# Fitting a minibinder to a VOC domain-containing protein

The site on this VOC domain-containing protein mixes oily and charged side chains across several strands and loops. How can a small helical binder cover the oily groups while accommodating the charges beside them? All structures and changes in binding here come from prediction, not experiment.

Target sequence: MPFKPAGYTTVSPYLIVDGASRTIDFLTRVLGATELRRFPDGQGKLMHSEVRIGDTVVMIADGAEGWPPIPAHVHVYVEDVDATFKLALESGATAVQEPTKKDDPDKRGGIKDAGGTTWWIATKVE

Starting 65-residue minibinder: SKSPKEQTLEILKEIIQIAKDNPDLPVFGTVANMIYERLVKKGRHEQALKAAKDALRQAREEAAQ

Predicted starting complex, target first:
Amino acid sequence: MPFKPAGYTTVSPYLIVDGASRTIDFLTRVLGATELRRFPDGQGKLMHSEVRIGDTVVMIADGAEGWPPIPAHVHVYVEDVDATFKLALESGATAVQEPTKKDDPDKRGGIKDAGGTTWWIATKVE
Amino acid sequence: SKSPKEQTLEILKEIIQIAKDNPDLPVFGTVANMIYERLVKKGRHEQALKAAKDALRQAREEAAQ
């Protein structure tokens, strides 16, 4: 008997954010996330939700009493970091680091979404 | 007639049964527990009913796939 349900990844970030629905919309638009499910609390917040970004399930919930939003950092590879960075800023994120190529093969930038998560976005260009 | 609390508890029992019958969908059981612990036990019965109805609709839809 499998220890993990089908359709889940072995590791999933669990983001506790300010505005889970807004975070899902951002990830769908900017990172090509696919919404798997969302569970409203009956008052406009989400007590739990799940999206897939590439090969990874990401879990997202609004903060609640005793469970405040916690800033997280997530690294994500994307096909075109310049395009993704631009789209992120157009979608309400703020710049943490403009996409920059150094000595290693990755071109990397950083953005912070409105829910408090910092996304380190990279494309392997070499 | 059934109160919002009574309706909610019946819905949560159905959600939990769906999760038991569909071992790849345990999240619905987790959510049923969240609704109970966070809303029902806190006396938020109208809110709990709304959340439970949403969760049941999703559980039925996924179980039918």
């Amino acid at each position: 008997m499998p220890f993990k349900p089908a359709g889940y990844t072995t590791v999933s970030p669990y983001l506790i954010v300010d505005g889970a629905s807004r975070t899902i919309d951002f990830l769908t638009r900017v990172l090509g996330a696919t919404e798997l499910r969302r569970f409203p609390d009956g008052q406009g917040k989400l007590m739990h939700s799940e999206v897939r970004i590439g090969d990874t399930v990401v879990m997202i919930a609004d903060g609640a009493e005793g469970w405040p939003p916690i800033p997280a950092h997530v690294h994500v590879y994307v096909e075109d970091v310049d395009a993704t960075f631009k789209l992120a800023l157009e979608s309400g994120a703020t710049a943490v680091q403009e996409p920059t190529k150094k000595d290693d093969p990755d071109k990397r930038g950083g953005i912070k979404d409105a829910g408090g998560t910092t996304w380190w976005i990279a494309t392997k260009v070499e | 007639s059934k109160s919002p609390k009574e309706q909610t508890l019946e819905i949560l029992k159905e959600i939990i049964q769906i999760a038991k019958d569909n071992p790849d969908l345990p999240v619905f059981g987790t959510v049923a527990n969240m609704i109970y612990e966070r809303l029902v036990k806190k006396g938020r019965h109208e809110q709990a009913l709304k959340a439970a109805k949403d969760a049941l609709r999703q559980a039925r839809e996924e179980a039918a796939q």

Each trial mutates the reference, meaning the best design so far. Mutated residues are always the binder's, and the partners they touch are the target's.

## Trial 1

Problem: Pro26 rests on target Pro5, and Arg38 grazes target Met47. What happens with alanine in place of Pro26 and glutamate in place of Arg38?

Solution: Predicted affinity is essentially unchanged, so the reference stays. Ala26 only brushes Pro5, and Glu38 skims target Glu65 and Trp67. New contacts elsewhere with target Arg37 and Met47 may compensate.

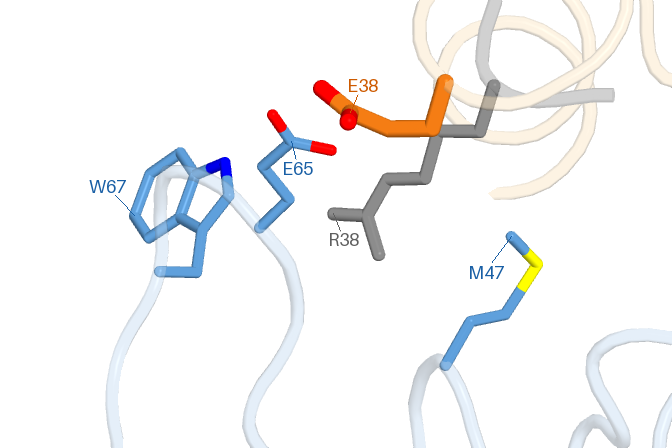
Glutamate in place of Arg38 near target Met47, Glu65 and Trp67, with old side chains gray, new ones orange and target residues blue. The close-ups each come from a single predicted structure, whose polar contacts are dashed; some don't hold up in repeat predictions, and the text doesn't count them.

## Trial 2

Problem: Asp24 hydrogen-bonds to the target's Ala6 backbone, Lys50 touches target Gly42, and Glu62 forms a salt bridge with target Arg37. What about proline in place of Asp24, arginine in place of Lys50 and leucine in place of Glu62?

Solution: Predicted affinity decreases sharply. Pro24 meets target Pro5, Arg50 finds no lasting partner, and Leu62 merely grazes Arg37. Losing both the hydrogen bond and the salt bridge probably contributes.

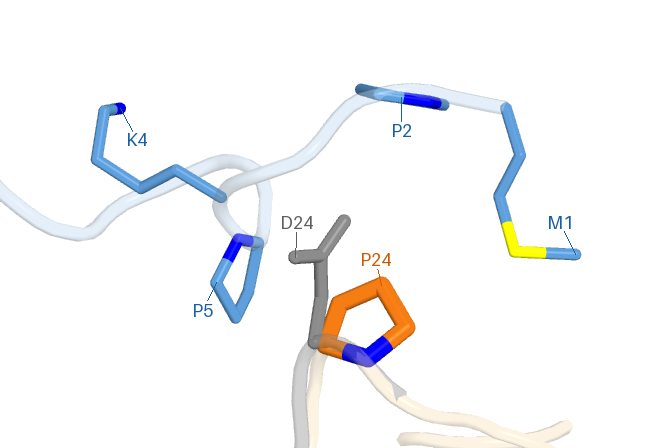
Proline in place of Asp24 near target Lys4 and Pro5, with the old binder laid onto the new pose.

## Trial 3

Problem: Met34 lies against target Met47 and His48, while Gln47 hydrogen-bonds to the target's Asp41 backbone. How does the binder fare with valine in place of Met34 and serine in place of Gln47?

Solution: Predicted affinity decreases. Val34 keeps Met47 but loses His48, and Ser47 bonds to the target's Gly42 backbone instead. Shorter reach may be the cost.

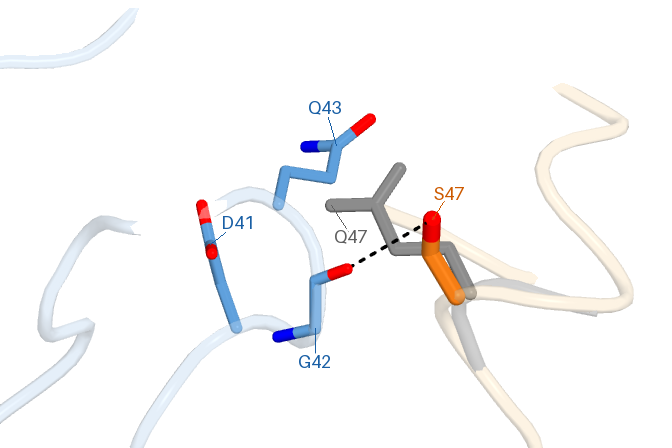
Serine in place of Gln47 beside target Asp41, Gly42 and Gln43.

## Trial 4

Problem: Asp24 holds target Ala6, Val31 touches target Phe39, and Glu62 pairs with target Arg37. What follows from phenylalanine in place of Asp24, leucine in place of Val31 and tyrosine in place of Glu62?

Solution: There is a large decrease in predicted affinity. The binder's placement is too uncertain for contacts to explain it, though neither aromatic residue supplies the negative charge it replaces.

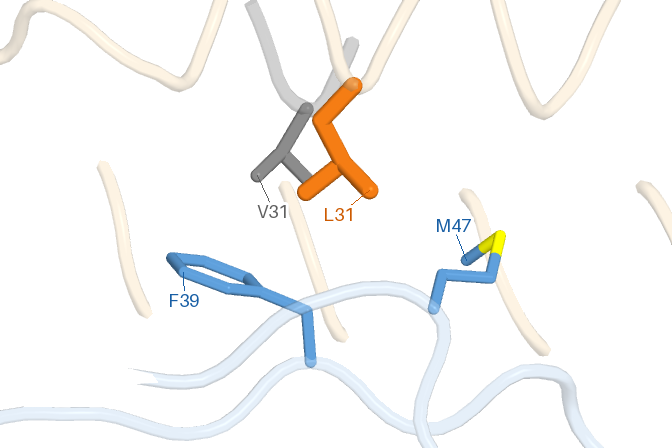
Leucine in place of Val31 near target Phe39 and Met47.

## Trial 5

Problem: Phe28 and Gln58 touch target Phe39, Gln58 also hydrogen-bonds to the target's Arg38 backbone, and Arg44 has no regular partner. What about tyrosine in place of Phe28, glutamate in place of Arg44 and methionine in place of Gln58?

Solution: Predicted affinity holds about level, and the reference stands. Tyr28 keeps Phe39, Glu44 stays free, and Met58 lies against target Arg37 and Phe39. That packing may offset the lost hydrogen bonding.

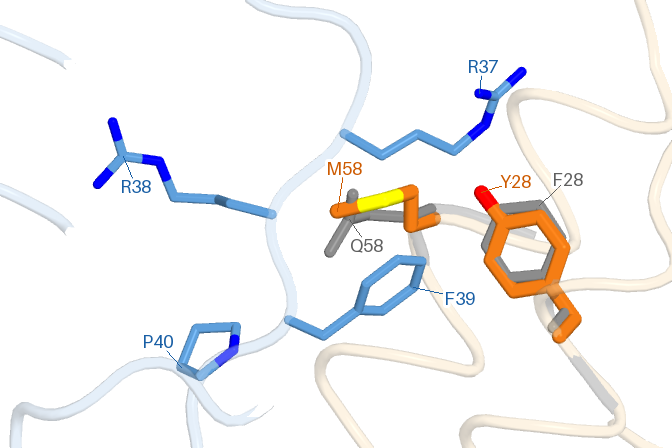
Methionine in place of Gln58 and tyrosine in place of Phe28 near target Arg37 and Phe39.

## Trial 6

Problem: Asp24, Val31 and Lys50 contact target Ala6, Phe39 and Gly42, respectively. What happens with leucine in place of Asp24, phenylalanine in place of Val31 and histidine in place of Lys50?

Solution: Predicted affinity decreases steeply, and no reliable binding arrangement emerges. Leucine cannot make aspartate's side-chain hydrogen bond, and a ring at 31 may crowd the interface.

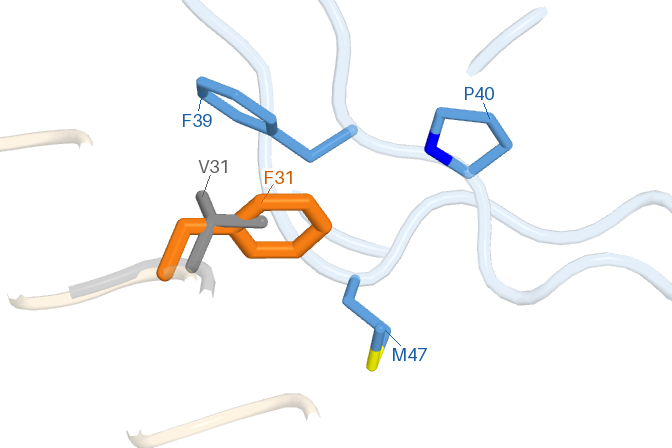
Phenylalanine in place of Val31 near target Phe39, Pro40 and Met47.

## Trial 7

Problem: Val31 meets target Phe39, and Met34 meets target Met47 and His48. What comes of arginine in place of Val31 and isoleucine in place of Met34?

Solution: A steep decrease in predicted affinity follows, with the docking uncertain. A long, charged arginine plausibly fits poorly in these oily surroundings, but isoleucine may share responsibility.

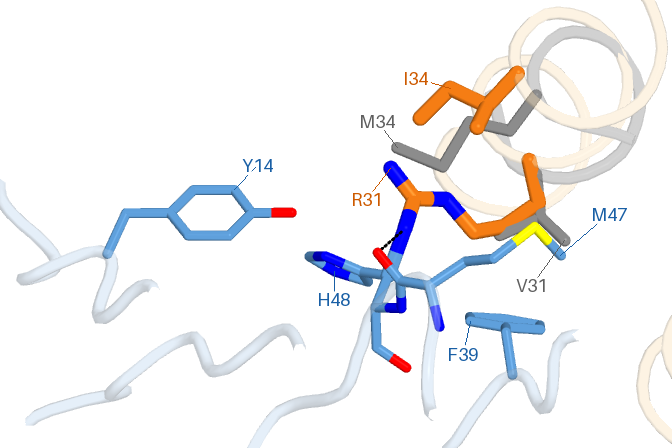
Arginine in place of Val31 and isoleucine in place of Met34 near target Phe39, Met47 and His48.

## Trial 8

Problem: Leu39 grazes target Asp41 and Met47, and Ala55 grazes target Phe39. What about phenylalanine in place of Leu39 and serine in place of Ala55?

Solution: Predicted affinity increases, and both mutations enter the reference. The binder's new Phe39 settles against Asp41, while Ser55 makes only light contact. The broader ring may fill space better, although the mutations are not tested separately.

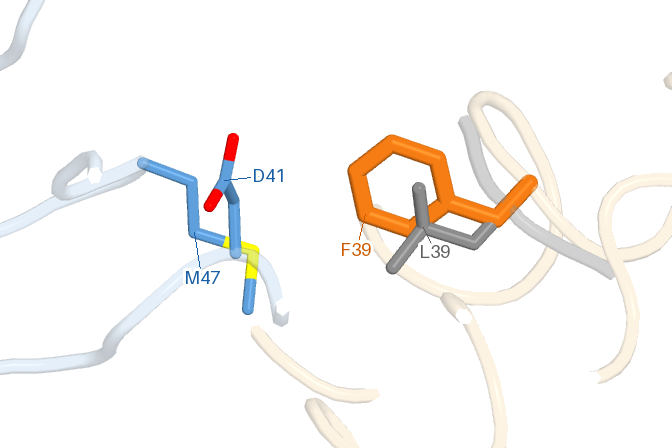
Phenylalanine in place of Leu39 beside target Asp41 and Met47.

## Trial 9

Problem: In this reference, Arg44 forms a salt bridge with target Glu65, as Glu62 does with target Arg37. How do asparagine in place of Arg44 and tryptophan in place of Glu62 perform?

Solution: Predicted affinity decreases greatly. Neither newcomer holds on to the target, and binder Asp24 loses its hydrogen bond. Removing the charge pairs is a likely cause.

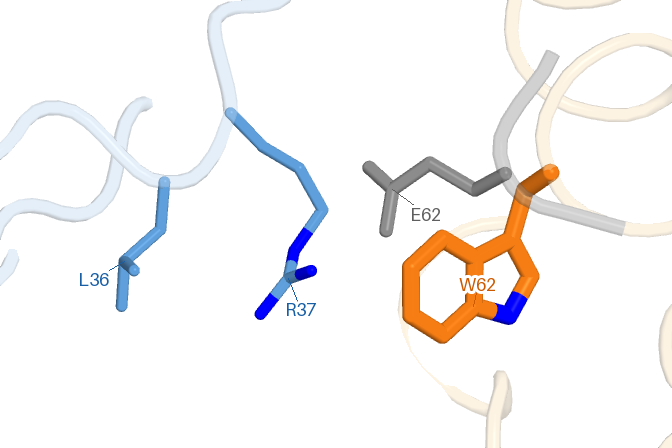
Tryptophan in place of Glu62 near target Leu36 and Arg37.

## Trial 10

Problem: Pro26 touches target Pro5, Ser55 brushes target Phe39 and Met47, and Gln58 lies against target Arg37. What follows from glutamate in place of Pro26, lysine in place of Ser55 and leucine in place of Gln58?

Solution: The decrease in predicted affinity is large. Without a dependable model of the complex, the cause is unclear, though lysine's charge may suit its oily neighbors poorly.

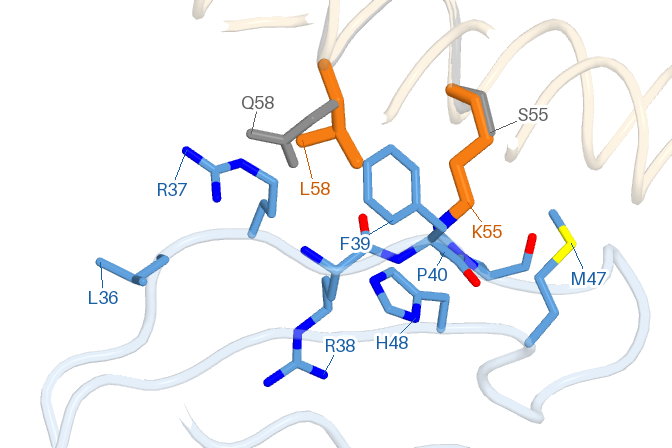
Leucine in place of Gln58 and lysine in place of Ser55 near target Arg37, Phe39 and Met47, with the variant laid onto the earlier pose.

## Trial 11

Problem: Leu25 skims target Arg37, and Val27 rests on target Phe39. What happens with alanine in place of Leu25 and aspartate in place of Val27?

Solution: Predicted affinity decreases sharply. Ala25 brushes target Pro5, Asp27 only grazes Arg37, and binder Asp24 loses its hydrogen bond. A carboxylate is probably a poor substitute for valine's nonpolar contact with Phe39.

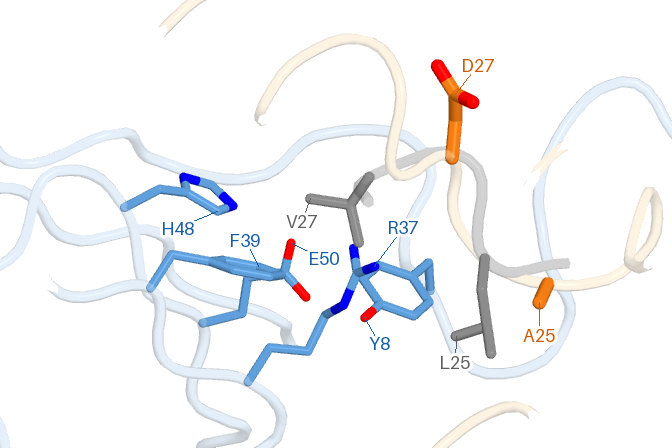
Aspartate in place of Val27 and alanine in place of Leu25 near target Arg37 and Phe39.

## Trial 12

Problem: Gly29 has no lasting target partner, Ala51 touches target Asp41, and Ser55 brushes target Phe39 and Met47. What about alanine in place of Gly29 and leucine in place of both Ala51 and Ser55?

Solution: Predicted affinity increases, and all three mutations are carried forward. Leu51 keeps Asp41, Leu55 nestles against target Phe39, and binder Arg38 settles on Met47, although binder Gln47 lets go. The leucines may improve packing, while Ala29, still out of contact, may steady its helix.

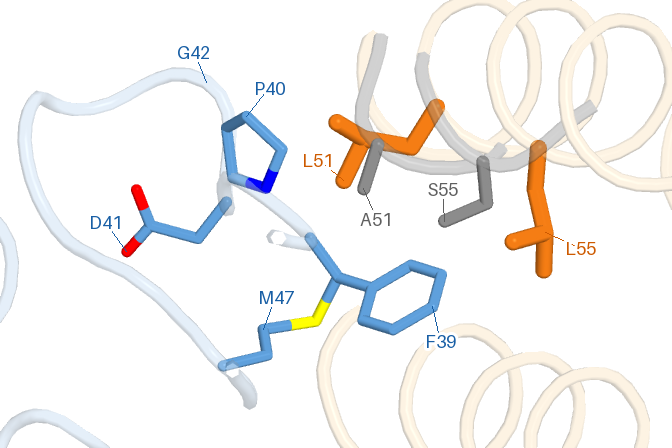
Leucine in place of Ala51 and Ser55 beside target Phe39, Asp41 and Met47.

## Trial 13

Problem: Phe28 touches target Phe39, and Lys42 forms a salt bridge with target Glu65. What comes of tryptophan in place of Phe28 and arginine in place of Lys42?

Solution: Predicted affinity decreases. Both interactions survive, and although binder Asp24 slips off target Pro5, the contacts offer no clear explanation.

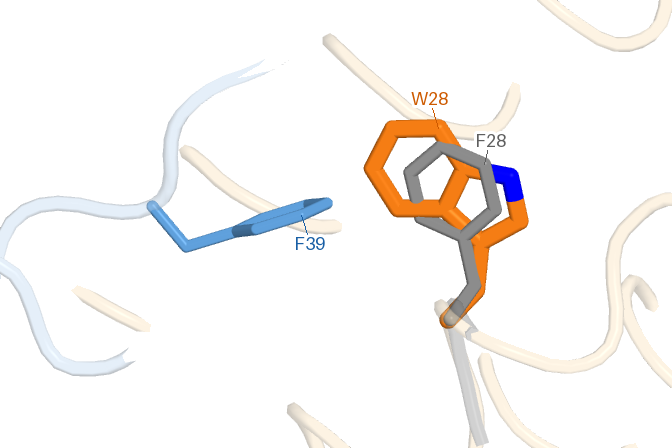
Tryptophan in place of Phe28 beside target Phe39.

## Trial 14

Problem: Asp24 holds target Pro5 and Ala6, binder Phe39 touches target Asp41, and Leu55 touches target Phe39. What about alanine in place of both Asp24 and Leu55, with tyrosine in place of Phe39?

Solution: Predicted affinity decreases greatly. Tyr39 gains a hydrogen bond to the Asp41 backbone, but Ala24 loses its bond to Ala6, and binder residues 27 and 55 leave target Phe39. These losses probably outweigh the gain.

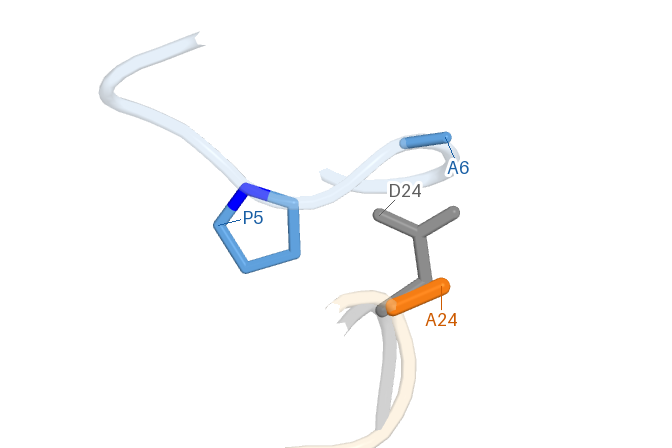
Alanine in place of Asp24 beside target Pro5 and Ala6.

## Trial 15

Problem: Asp24 touches target Pro5 and hydrogen-bonds to target Ala6, while Arg38 lies along target Met47. What happens with glutamate in place of Asp24 and alanine in place of Arg38?

Solution: A large decrease in predicted affinity results. Glu24 keeps the hydrogen bond but loses Pro5, Ala38 loses Met47, and binder Lys42 parts from target Glu65. Preserving charge and bonding at 24 appears insufficient here, though either mutation could be responsible.

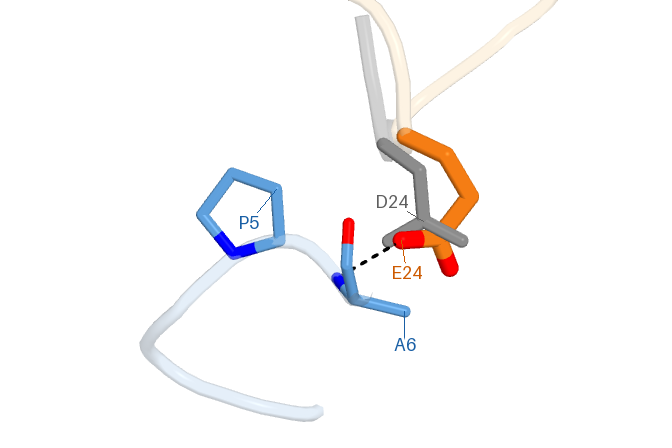
Glutamate in place of Asp24 beside target Pro5 and Ala6.

## Trial 16

Problem: Val31 touches target Phe39, Met34 and Ile35 touch target Met47, and Met34 also reaches target His48. What follows from isoleucine in place of both Val31 and Met34, with alanine in place of Ile35?

Solution: Predicted affinity decreases steeply. Ile31 adds contact with Met47, but Ile34 loses His48 and Ala35 no longer reaches the target. Shape seems to matter even among nonpolar side chains.

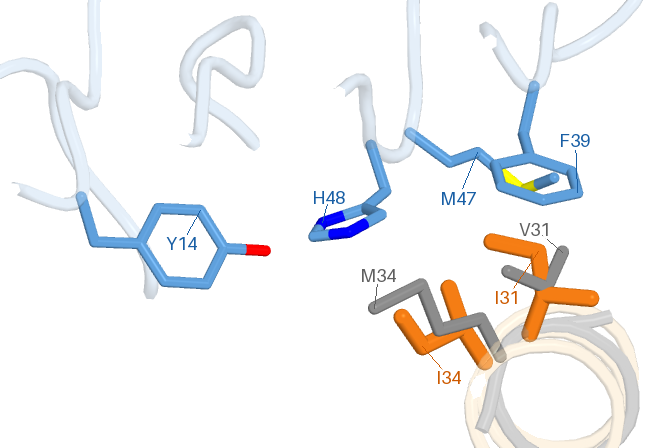
Isoleucine in place of Val31 and Met34 near target Phe39, Met47 and His48.

## What the target wants

The best design comes from trial 12, carrying Ala29, Phe39, Leu51 and Leu55. Its predicted affinity is far above the starting design's, and its interface is modelled with confidence.

Final sequence: SKSPKEQTLEILKEIIQIAKDNPDLPVFATVANMIYERFVKKGRHEQALKLAKDLLRQAREEAAQ

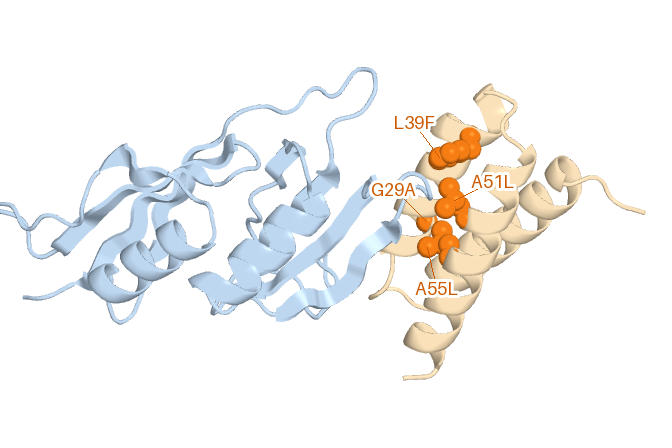
The final complex, with the target pale blue, the binder pale orange and side chains that differ from the start as orange spheres.

The predictions favor nonpolar cover for target Phe39 from binder Val27, Phe28, Val31 and Leu55, and for target Met47 from Met34, Ile35 and the long Arg38 side chain. Binder Phe39 and Leu51 supply bulk against target Asp41.

Around this core, they favor binder Asp24 bonded to the target's Ala6 backbone, Glu62 paired with target Arg37, and Lys42 paired with target Glu65. Binder positions 26 and 58 appear more flexible, tolerating alanine and methionine, respectively.

Because the mutations come in groups, individual blame remains uncertain. Still, the predictions argue against replacing binder Asp24 or Glu62, enlarging Val31, shortening Met34 or Ile35, and putting charge at 27, 31 or 55.